Substitutions in a nanobody against an HPr domain-containing protein

The target is an HPr domain-containing protein, or possibly one domain of it: MKTVQISLNSIDKVKSFVNAISQFEFDFDLISGRYVIDAKSIMGIFSLDLSKPIDLAIHAESEVDEIMEALKPYLV

The starting binder is a nanobody (VHH) of 117 residues: EVQLVESGGGLVQPGRSLTLSCAASGFTVSLAAMGWYRQAPGKQRELVAAIKGDRILYADSVKGRFTISRDNAKNSIYLQMNSLRPEDTALYYCAAIPREDLSRTYWGQGTQVTVSS

Here is the predicted structure of the unmutated complex.
């Protein structure tokens, strides 16, 4: 498991982020306080405070370089 | 207990309009993330529209034709569907993530919309 911090502070970023990670079959979770939210769920993302950076947990066993490249536009 | 009750589905001709309603109980709609999903036969369930506070998002396939709205006094959300097309045919679900538990999504039973000539 790898954790990075991302910013999803616009609707366009939310859409493009979900599209980017949906190409991978691994699980991704957004972590906000005590909550763990499916990062591929647009509704789940909408439930969070998007004005602040959010922790992303990446549960990938492979393709980590490809995943990190896809995440570059959102990394803080 | 949380409940979501959809209504307003039916059979309509292409180009016509329908309004779907979702009445919520057990939580406050104005504080929740709310949305409409749809699932056509043989396809994956997809988000149609979502609302939280002042933020609204539409799927590209419905943008400009569908409008999500919220009525806090009735604790309800709506989906106004204009210019309906055969590809809009699906079972439409109301979904909610209440403020009290962001880790749980609640679903209605769905209301069928069929667009056919």
């Amino acid at each position: 498991m790898k954790t990075v911090q991302i910013s999803l502070n616009s609707i366009d970023k939310v859409k493009s982020f979900v599209n980017a990670i949906s190409q991978f079959e691994f699980d991704f979770d957004l972590i906000s306080g005590r909550y763990v939210i499916d990062a591929k769920s647009i509704m789940g993302i909408f439930s969070l405070d998007l004005s602040k950076p959010i922790d992303l947990a990446i549960h990938a066993e492979s393709e980590v370089d490809e995943i990190m490249e896809a995440l570059k536009p959102y990394l803080v | 207990e949380v409940q979501l009750v959809e209504s307003g589905g039916g059979l309509v001709q292409p180009g016509r309009s329908l309004t779907l309603s979702c009445a919520a109980s057990g939580f406050t709609v104005s504080l929740a993330a709310m949305g409409w999903y749809r699932q056509a036969p043989g396809k994956q369930r997809e988000l149609v529209a979502a609302i939280k506070g002042d933020r609204i998002l539409y799927a590209d396939s419905v943008k400009g034709r569908f409008t999500i709205s919220r009525d806090n006094a009735k604790n309800s959300i709506y989906l106004q569907m204009n210019s309906l097309r055969p590809e809009d045919t699906a079972l439409y679900y109301c979904a909610a993530i209440p403020r009290e538990d962001l880790s749980r999504t609640y679903w209605g039973q769905g209301t069928q919309v069929t667009v056919s000539s």

Residues are numbered sequentially along each chain, without an antibody numbering scheme. Every structure and outcome here is a computational prediction, and none is a measurement.

The site on the target is largely nonpolar. Helices contribute I11, K15, I42, M43, G44, F46 and S47, strands contribute Y35 and I37, and loops add R34, L48 and L50.

In the starting complex, target F46 is surrounded by binder A33 from CDR1 and A50, R55 and L57 from CDR2, while binder K52 hydrogen bonds to the backbone of target S47. In CDR3, I97 lies against target M43 and S47, and L102 against target Y35 and S47. The binder's framework also takes part: Y37 meets target M43, L47 meets target I42, and D60 forms a salt bridge with target K15, which has the like charge of binder K63 nearby.

Each design is built from, and compared with, the best one so far, called the template. Substitutions are always in the binder.

1. R55->E, in CDR2, ranks about the same as the starting design, which remains the template. Arginine lies against target F46 and L50, whereas glutamate keeps only F46. Binder K52 settles against target F46 and S47 and gains a hydrogen bond to the backbone of target L48, while binder L102 loses target S47. These gains and losses may offset one another despite the reversal of charge.

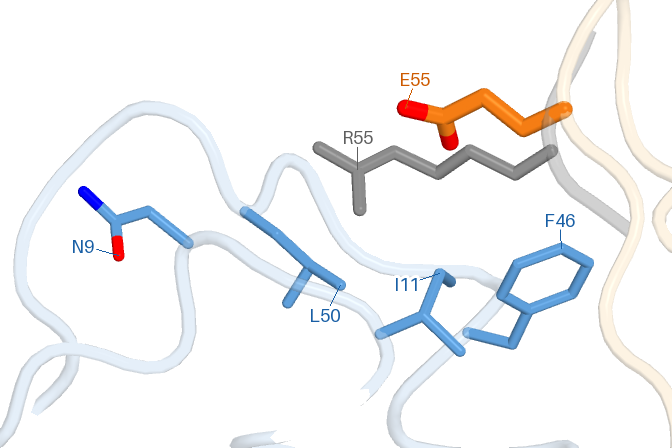
R55->E beside target N9, I11, F46 and L50, with the old side chain in gray, the new one in orange and target residues in blue. Throughout, dashed lines are the polar contacts of just the one model drawn; the description keeps to bonds found in a majority of the models.

2. I56->L, also in CDR2, leaves the ranking essentially unchanged and is not kept. Both isomers only graze target I11 and F46, which probably makes their branching unimportant. Nearby, binder K52 and R55 gain contacts, while binder L57 loses target I42 and binder L102 loses target S47, to no evident net effect.

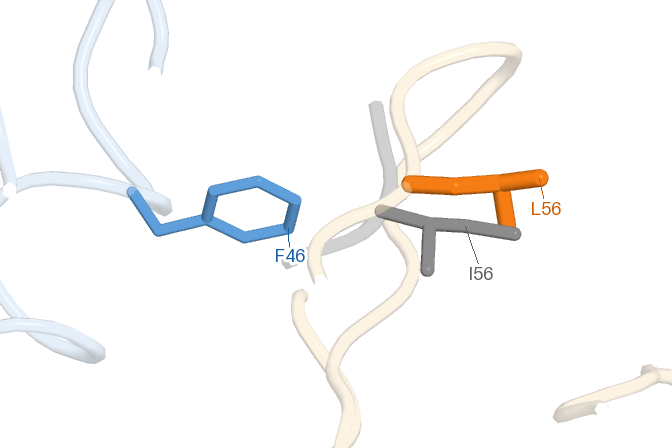
I56->L shown with target F46.

3. R55->S is predicted to stabilize the complex and becomes the template. The small serine still rests on target F46 but gives up target L50, and binder K52 adds a hydrogen bond to the backbone of target F46. Removing a long, positive neighbor may let the lysine approach that backbone more favorably. Loss of the positive charge cannot be the whole explanation, since glutamate removes it too without benefit.

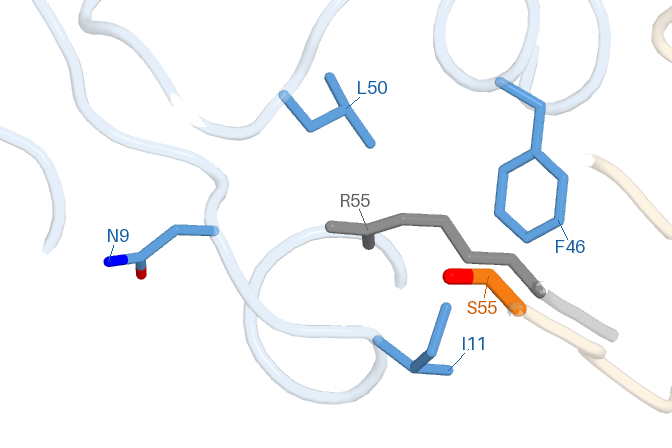
R55->S with target N9, I11, F46 and L50.

4. The calculation disfavors A33->V in CDR1. Valine keeps alanine's contacts with target F46 and S47 and also reaches target M43, as binder L47 and A95 now do. However, binder K52 loses its hydrogen bond to the backbone of target S47. The branched side chain may nudge the surfaces out of register, so that added nonpolar contact comes at the price of a well-placed polar one.

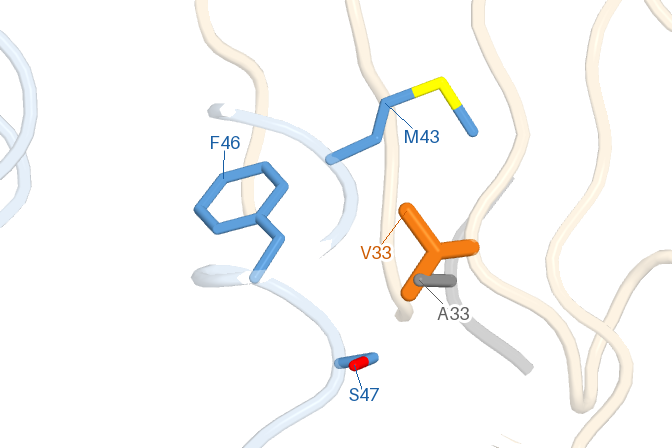
A33->V among target M43, F46 and S47.

5. A96->L, at the base of CDR3, ranks far worse. Alanine makes only marginal contact with target M43, and the leucine variant cannot be placed reliably on the target, so it has no new contacts to interpret. One possibility is that the larger side chain has no room here and disturbs the loop that carries binder I97.

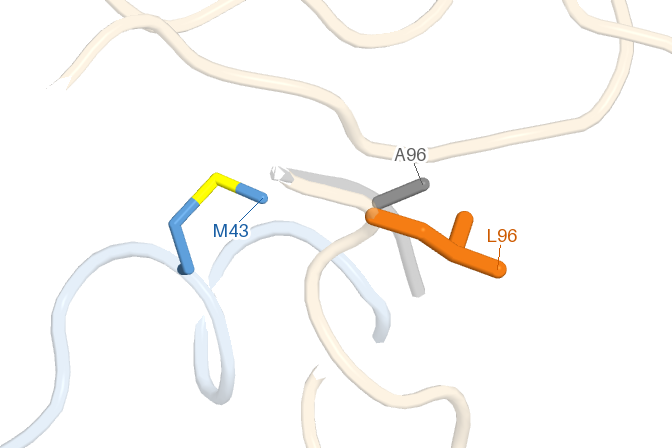
A96->L near target M43, with the variant laid onto the earlier design's pose.

6. I97->L in CDR3 is predicted to destabilize the complex. Isoleucine spans target M43 and S47, but leucine holds only M43. Although binder L47 gains target M43, binder A33 loses target F46, binder K52 loses its hydrogen bond to that residue's backbone, and binder L102 loses target S47. Because the two isomers match in size and are similarly nonpolar, the difference most likely lies in their shape.

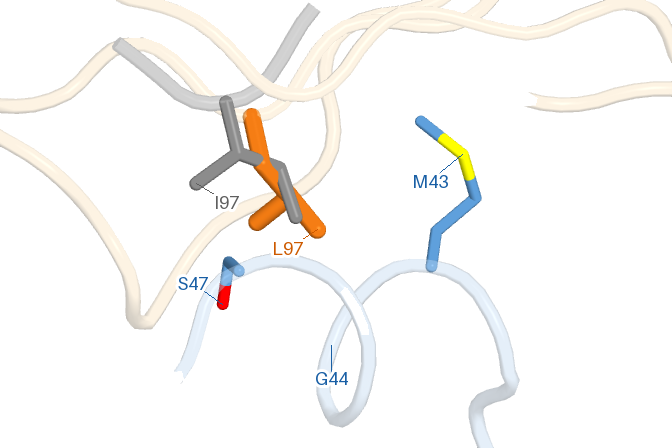
I97->L with target M43, G44 and S47.

7. With T105->Q, toward the end of CDR3, the design ranks better, and the template now carries S55 and Q105. Threonine has no consistent contact with the target, while the longer glutamine just reaches target S41 and M43. A flexible, neutral amide may suit this edge of the interface, though such light contact explains the gain only weakly.

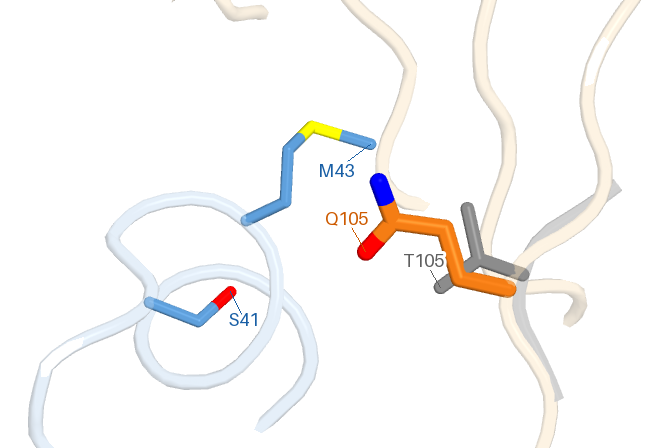
T105->Q with target S41 and M43.

8. S55->F + I97->S, altering CDR2 and CDR3 together, is strongly disfavored. Phenylalanine lies against target I11, and the contact that serine 55 makes with target F46 is gone. At position 97, serine scarcely reaches target M43 and S47, both of which isoleucine covers. Losing that nonpolar cover is a plausible cost, but the effects of the two substitutions cannot be separated.

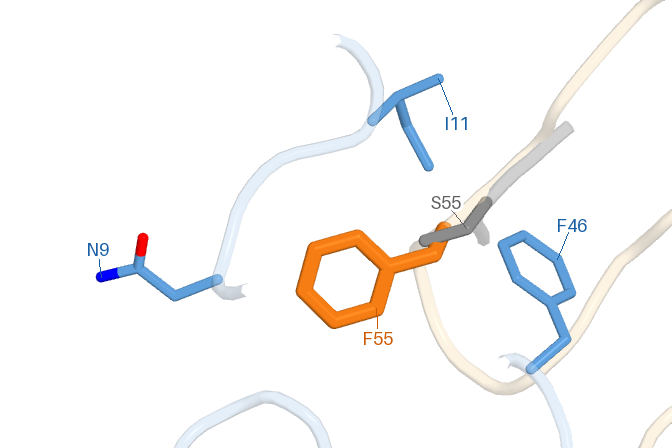
S55->F with target N9, I11 and F46.

9. D101->F in CDR3 ranks worse than the template. Aspartate brushes target Y35, and phenylalanine finds no lasting partner on the target. The ring may simply be left facing solvent, or the loop may miss the aspartate; the contacts alone do not settle it.

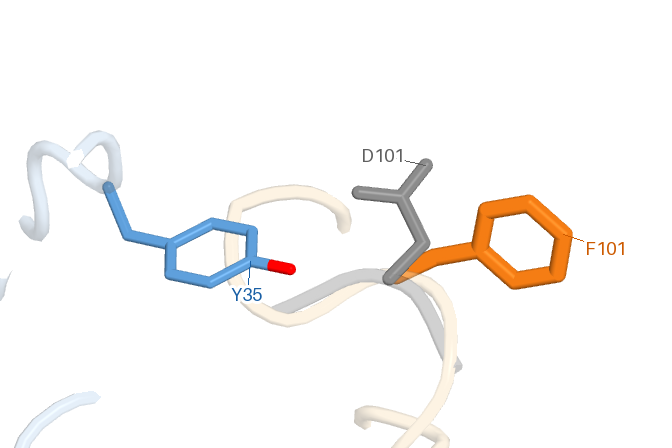
D101->F shown with target Y35.

10. The neighboring substitution L102->P is disfavored by the calculation. Leucine bridges target Y35 and S47, whereas proline retains only Y35. Proline has a shorter reach and also restricts the backbone, and either property could keep CDR3 from lying across both residues.

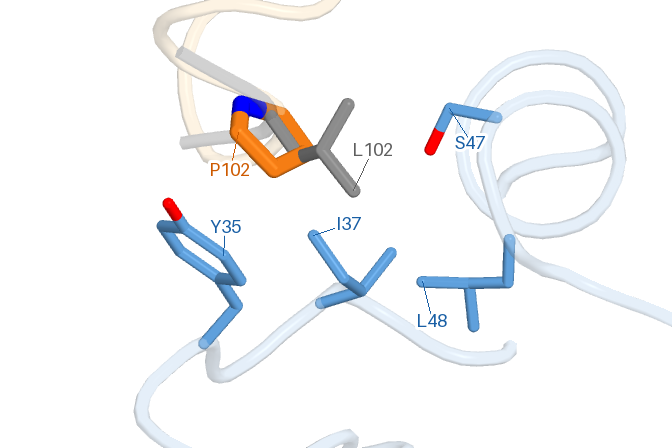
L102->P with target Y35, I37, S47 and L48.

11. L57->R in CDR2 is predicted to destabilize the complex severely. Leucine nestles among target I11, K15, I42 and F46, and with arginine no dependable binding arrangement emerges. A likely reason is that a long, charged side chain fits poorly in this mostly nonpolar hollow, especially beside the positive charge of target K15.

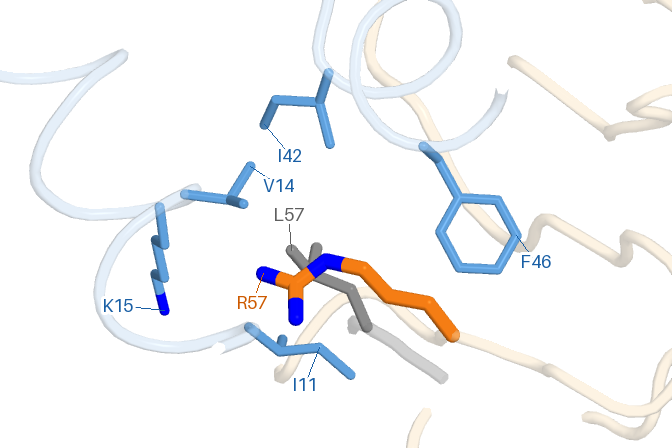
L57->R among target I11, V14, K15, I42 and F46.

12. K52->H, in the same loop, ranks worse. Lysine lies along target F46 and hydrogen bonds to the backbone of both F46 and S47. Histidine touches both residues but keeps the hydrogen bond only to F46. Binder A33 also loses target F46 and binder L102 loses target S47, while binder L47 gains target M43. The short, rigid ring seems less able than a flexible amine to serve adjacent backbone carbonyls.

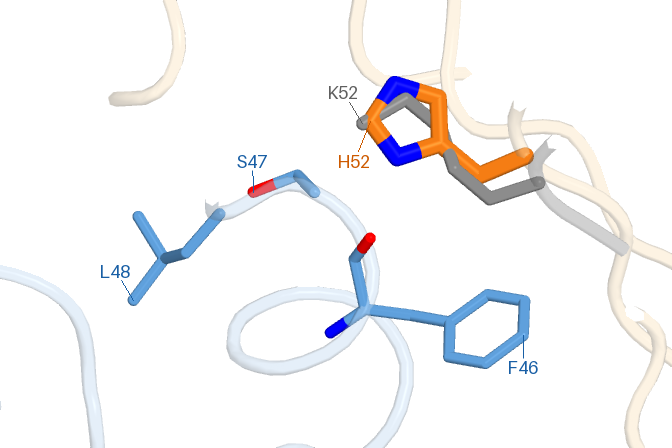
K52->H with target F46, S47 and L48.

13. The calculation disfavors D101->S. The light contact with target Y35 disappears, and binder L102 comes away from target S47. Since a small polar residue and a large aromatic one both fall short here, aspartate may help to hold the shape of CDR3, a role that its target contacts would not reveal.

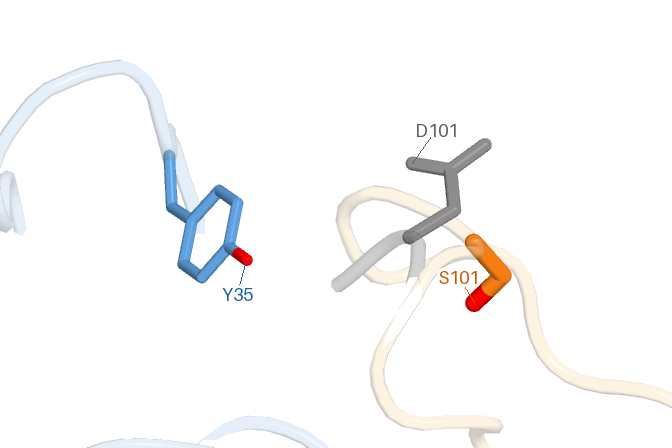
D101->S shown with target Y35.

14. S55->M + Y58->F, both in CDR2, is favored and gives a new template with M55, F58 and Q105. Where serine touches only target F46, methionine stretches across target I11, F46 and L50, a nonpolar patch that suits its flexible side chain. Position 58 loses its backbone hydrogen bond to target K15 and now only skims that residue, while binder Q105 closes onto target M43. The wider coverage by methionine is an appealing explanation, but neither substitution is tested alone.

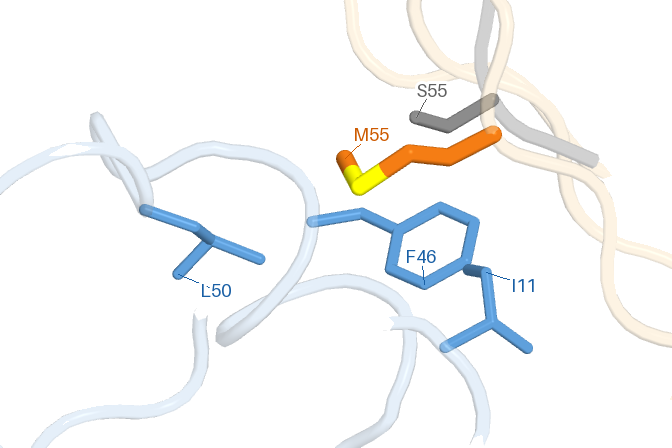
S55->M with target I11, F46 and L50.

15. G35->L, at the end of CDR1, ranks far worse. Glycine lies just within reach of target M43; leucine meets target F46 instead, and the nanobody shifts on the site. Binder A33 loses target F46 and S47, binder L47 trades target I42 for I11 and F46, and binder K52 gains contact with target S47. The absence of a side chain at position 35 appears to be what permits the original close fit.

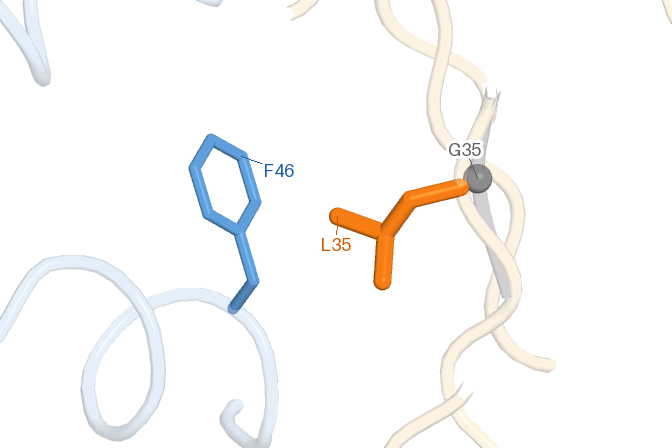
G35->L near target F46, with the old binder laid onto the new pose.

16. M55->E is predicted to destabilize the complex. Glutamate keeps target F46 but lets go of I11 and L50. Binder K52 and L47 gain contacts, including a hydrogen bond from K52 to the backbone of target L48, but binder A33, L102 and Q105 lose target F46, S47 and M43, respectively. With F58 held constant, this comparison favors methionine itself over glutamate, probably because a carboxylate covers the nonpolar patch poorly.

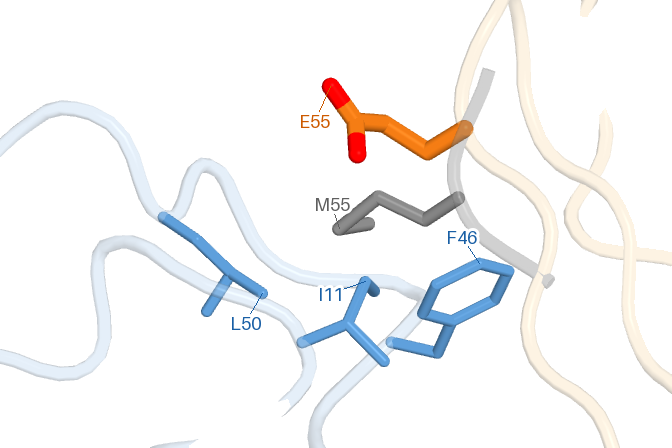
M55->E with target I11, F46 and L50.

17. S103->W in CDR3 is heavily disfavored. Serine and tryptophan both rest against target Y35, so the contacts do not account for the drop. The bulky indole may be hard to accommodate in this part of the loop.

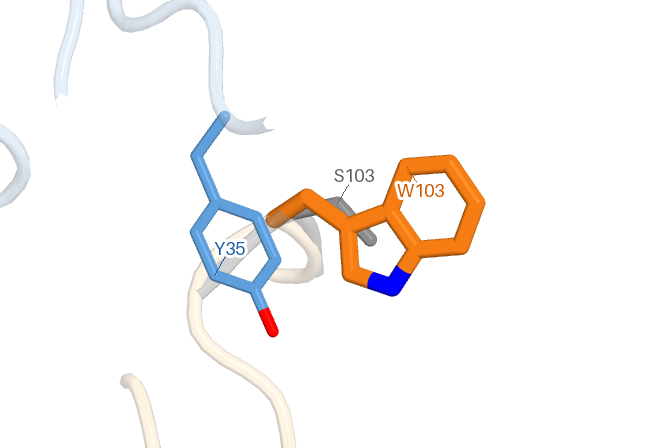
S103->W shown with target Y35.

18. The pair M55->V + L102->Y ranks far worse. The shorter valine retains target I11 and F46 but falls short of L50. Tyrosine stays on target Y35 and exchanges S47 for L48. Proline at position 102 also loses target S47, which suggests that this contact matters, although here either substitution, or both, could be responsible.

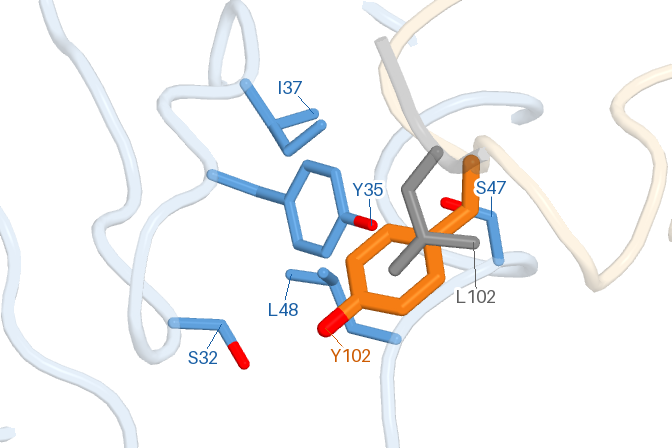
L102->Y with target S32, Y35, I37, S47 and L48.

19. M55->Y ranks about level with the template, so methionine stays. Tyrosine covers the same target residues, I11, F46 and L50, and adds contact with target S10 and a hydrogen bond to the backbone of target N9. These extras bring no clear predicted gain, perhaps because a hydrogen bond at the rim largely replaces one to water.

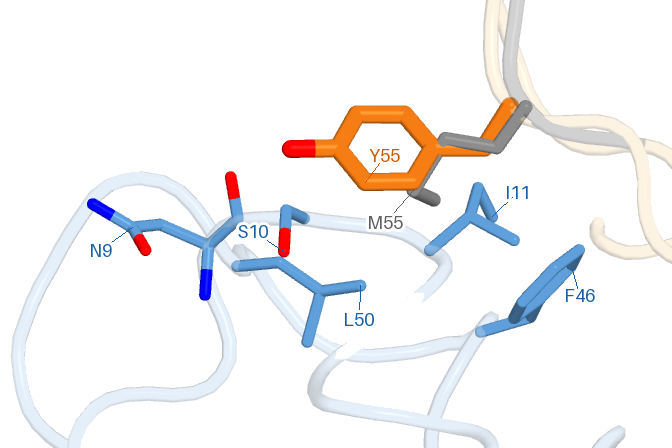
M55->Y with target N9, S10, I11, F46 and L50.

The best design overall is design 14, which differs from the start by R55->M + Y58->F + T105->Q. It ranks far better than the starting nanobody, and its interface is predicted with confidence.

Its sequence is: EVQLVESGGGLVQPGRSLTLSCAASGFTVSLAAMGWYRQAPGKQRELVAAIKGDMILFADSVKGRFTISRDNAKNSIYLQMNSLRPEDTALYYCAAIPREDLSRQYWGQGTQVTVSS

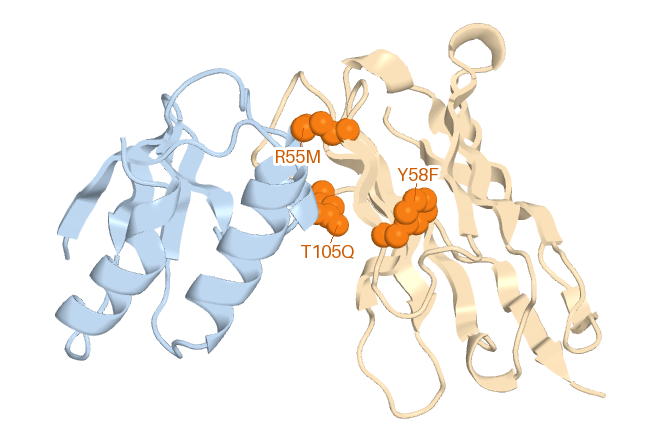
The whole final complex, with the target in pale blue, the binder in pale orange and the side chains that differ from the start as orange spheres.

Against this target, the predictions favor a closely fitted nonpolar surface around target F46, I42 and M43. Binder A33, A50 and L57 enclose target F46, with framework L47 on target I42 and framework Y37 on target M43. At binder position 55, methionine and tyrosine serve about equally, both being uncharged and long enough to span target I11, F46 and L50. The main polar anchor appears to be binder K52, which reaches the backbone of target F46 and S47. The salt bridge from binder D60 to target K15 persists, though its value is untested.

In CDR3, the predictions prefer isoleucine at 97 over target M43 and S47, leucine at 102 between target Y35 and S47, and glutamine at 105 beside target M43. They also favor keeping the binder's aspartate at 101 and its small serine at 103.

The changes to avoid, by the same predictions, are added bulk at binder A33, G35, A96 and S103, a positive side chain in place of binder L57, and substitutions that break the hydrogen bonds from binder K52 to the target backbone. Small residues with little target contact should not be read as spare room, since enlarging binder G35 or A96 is among the most disfavored changes of all.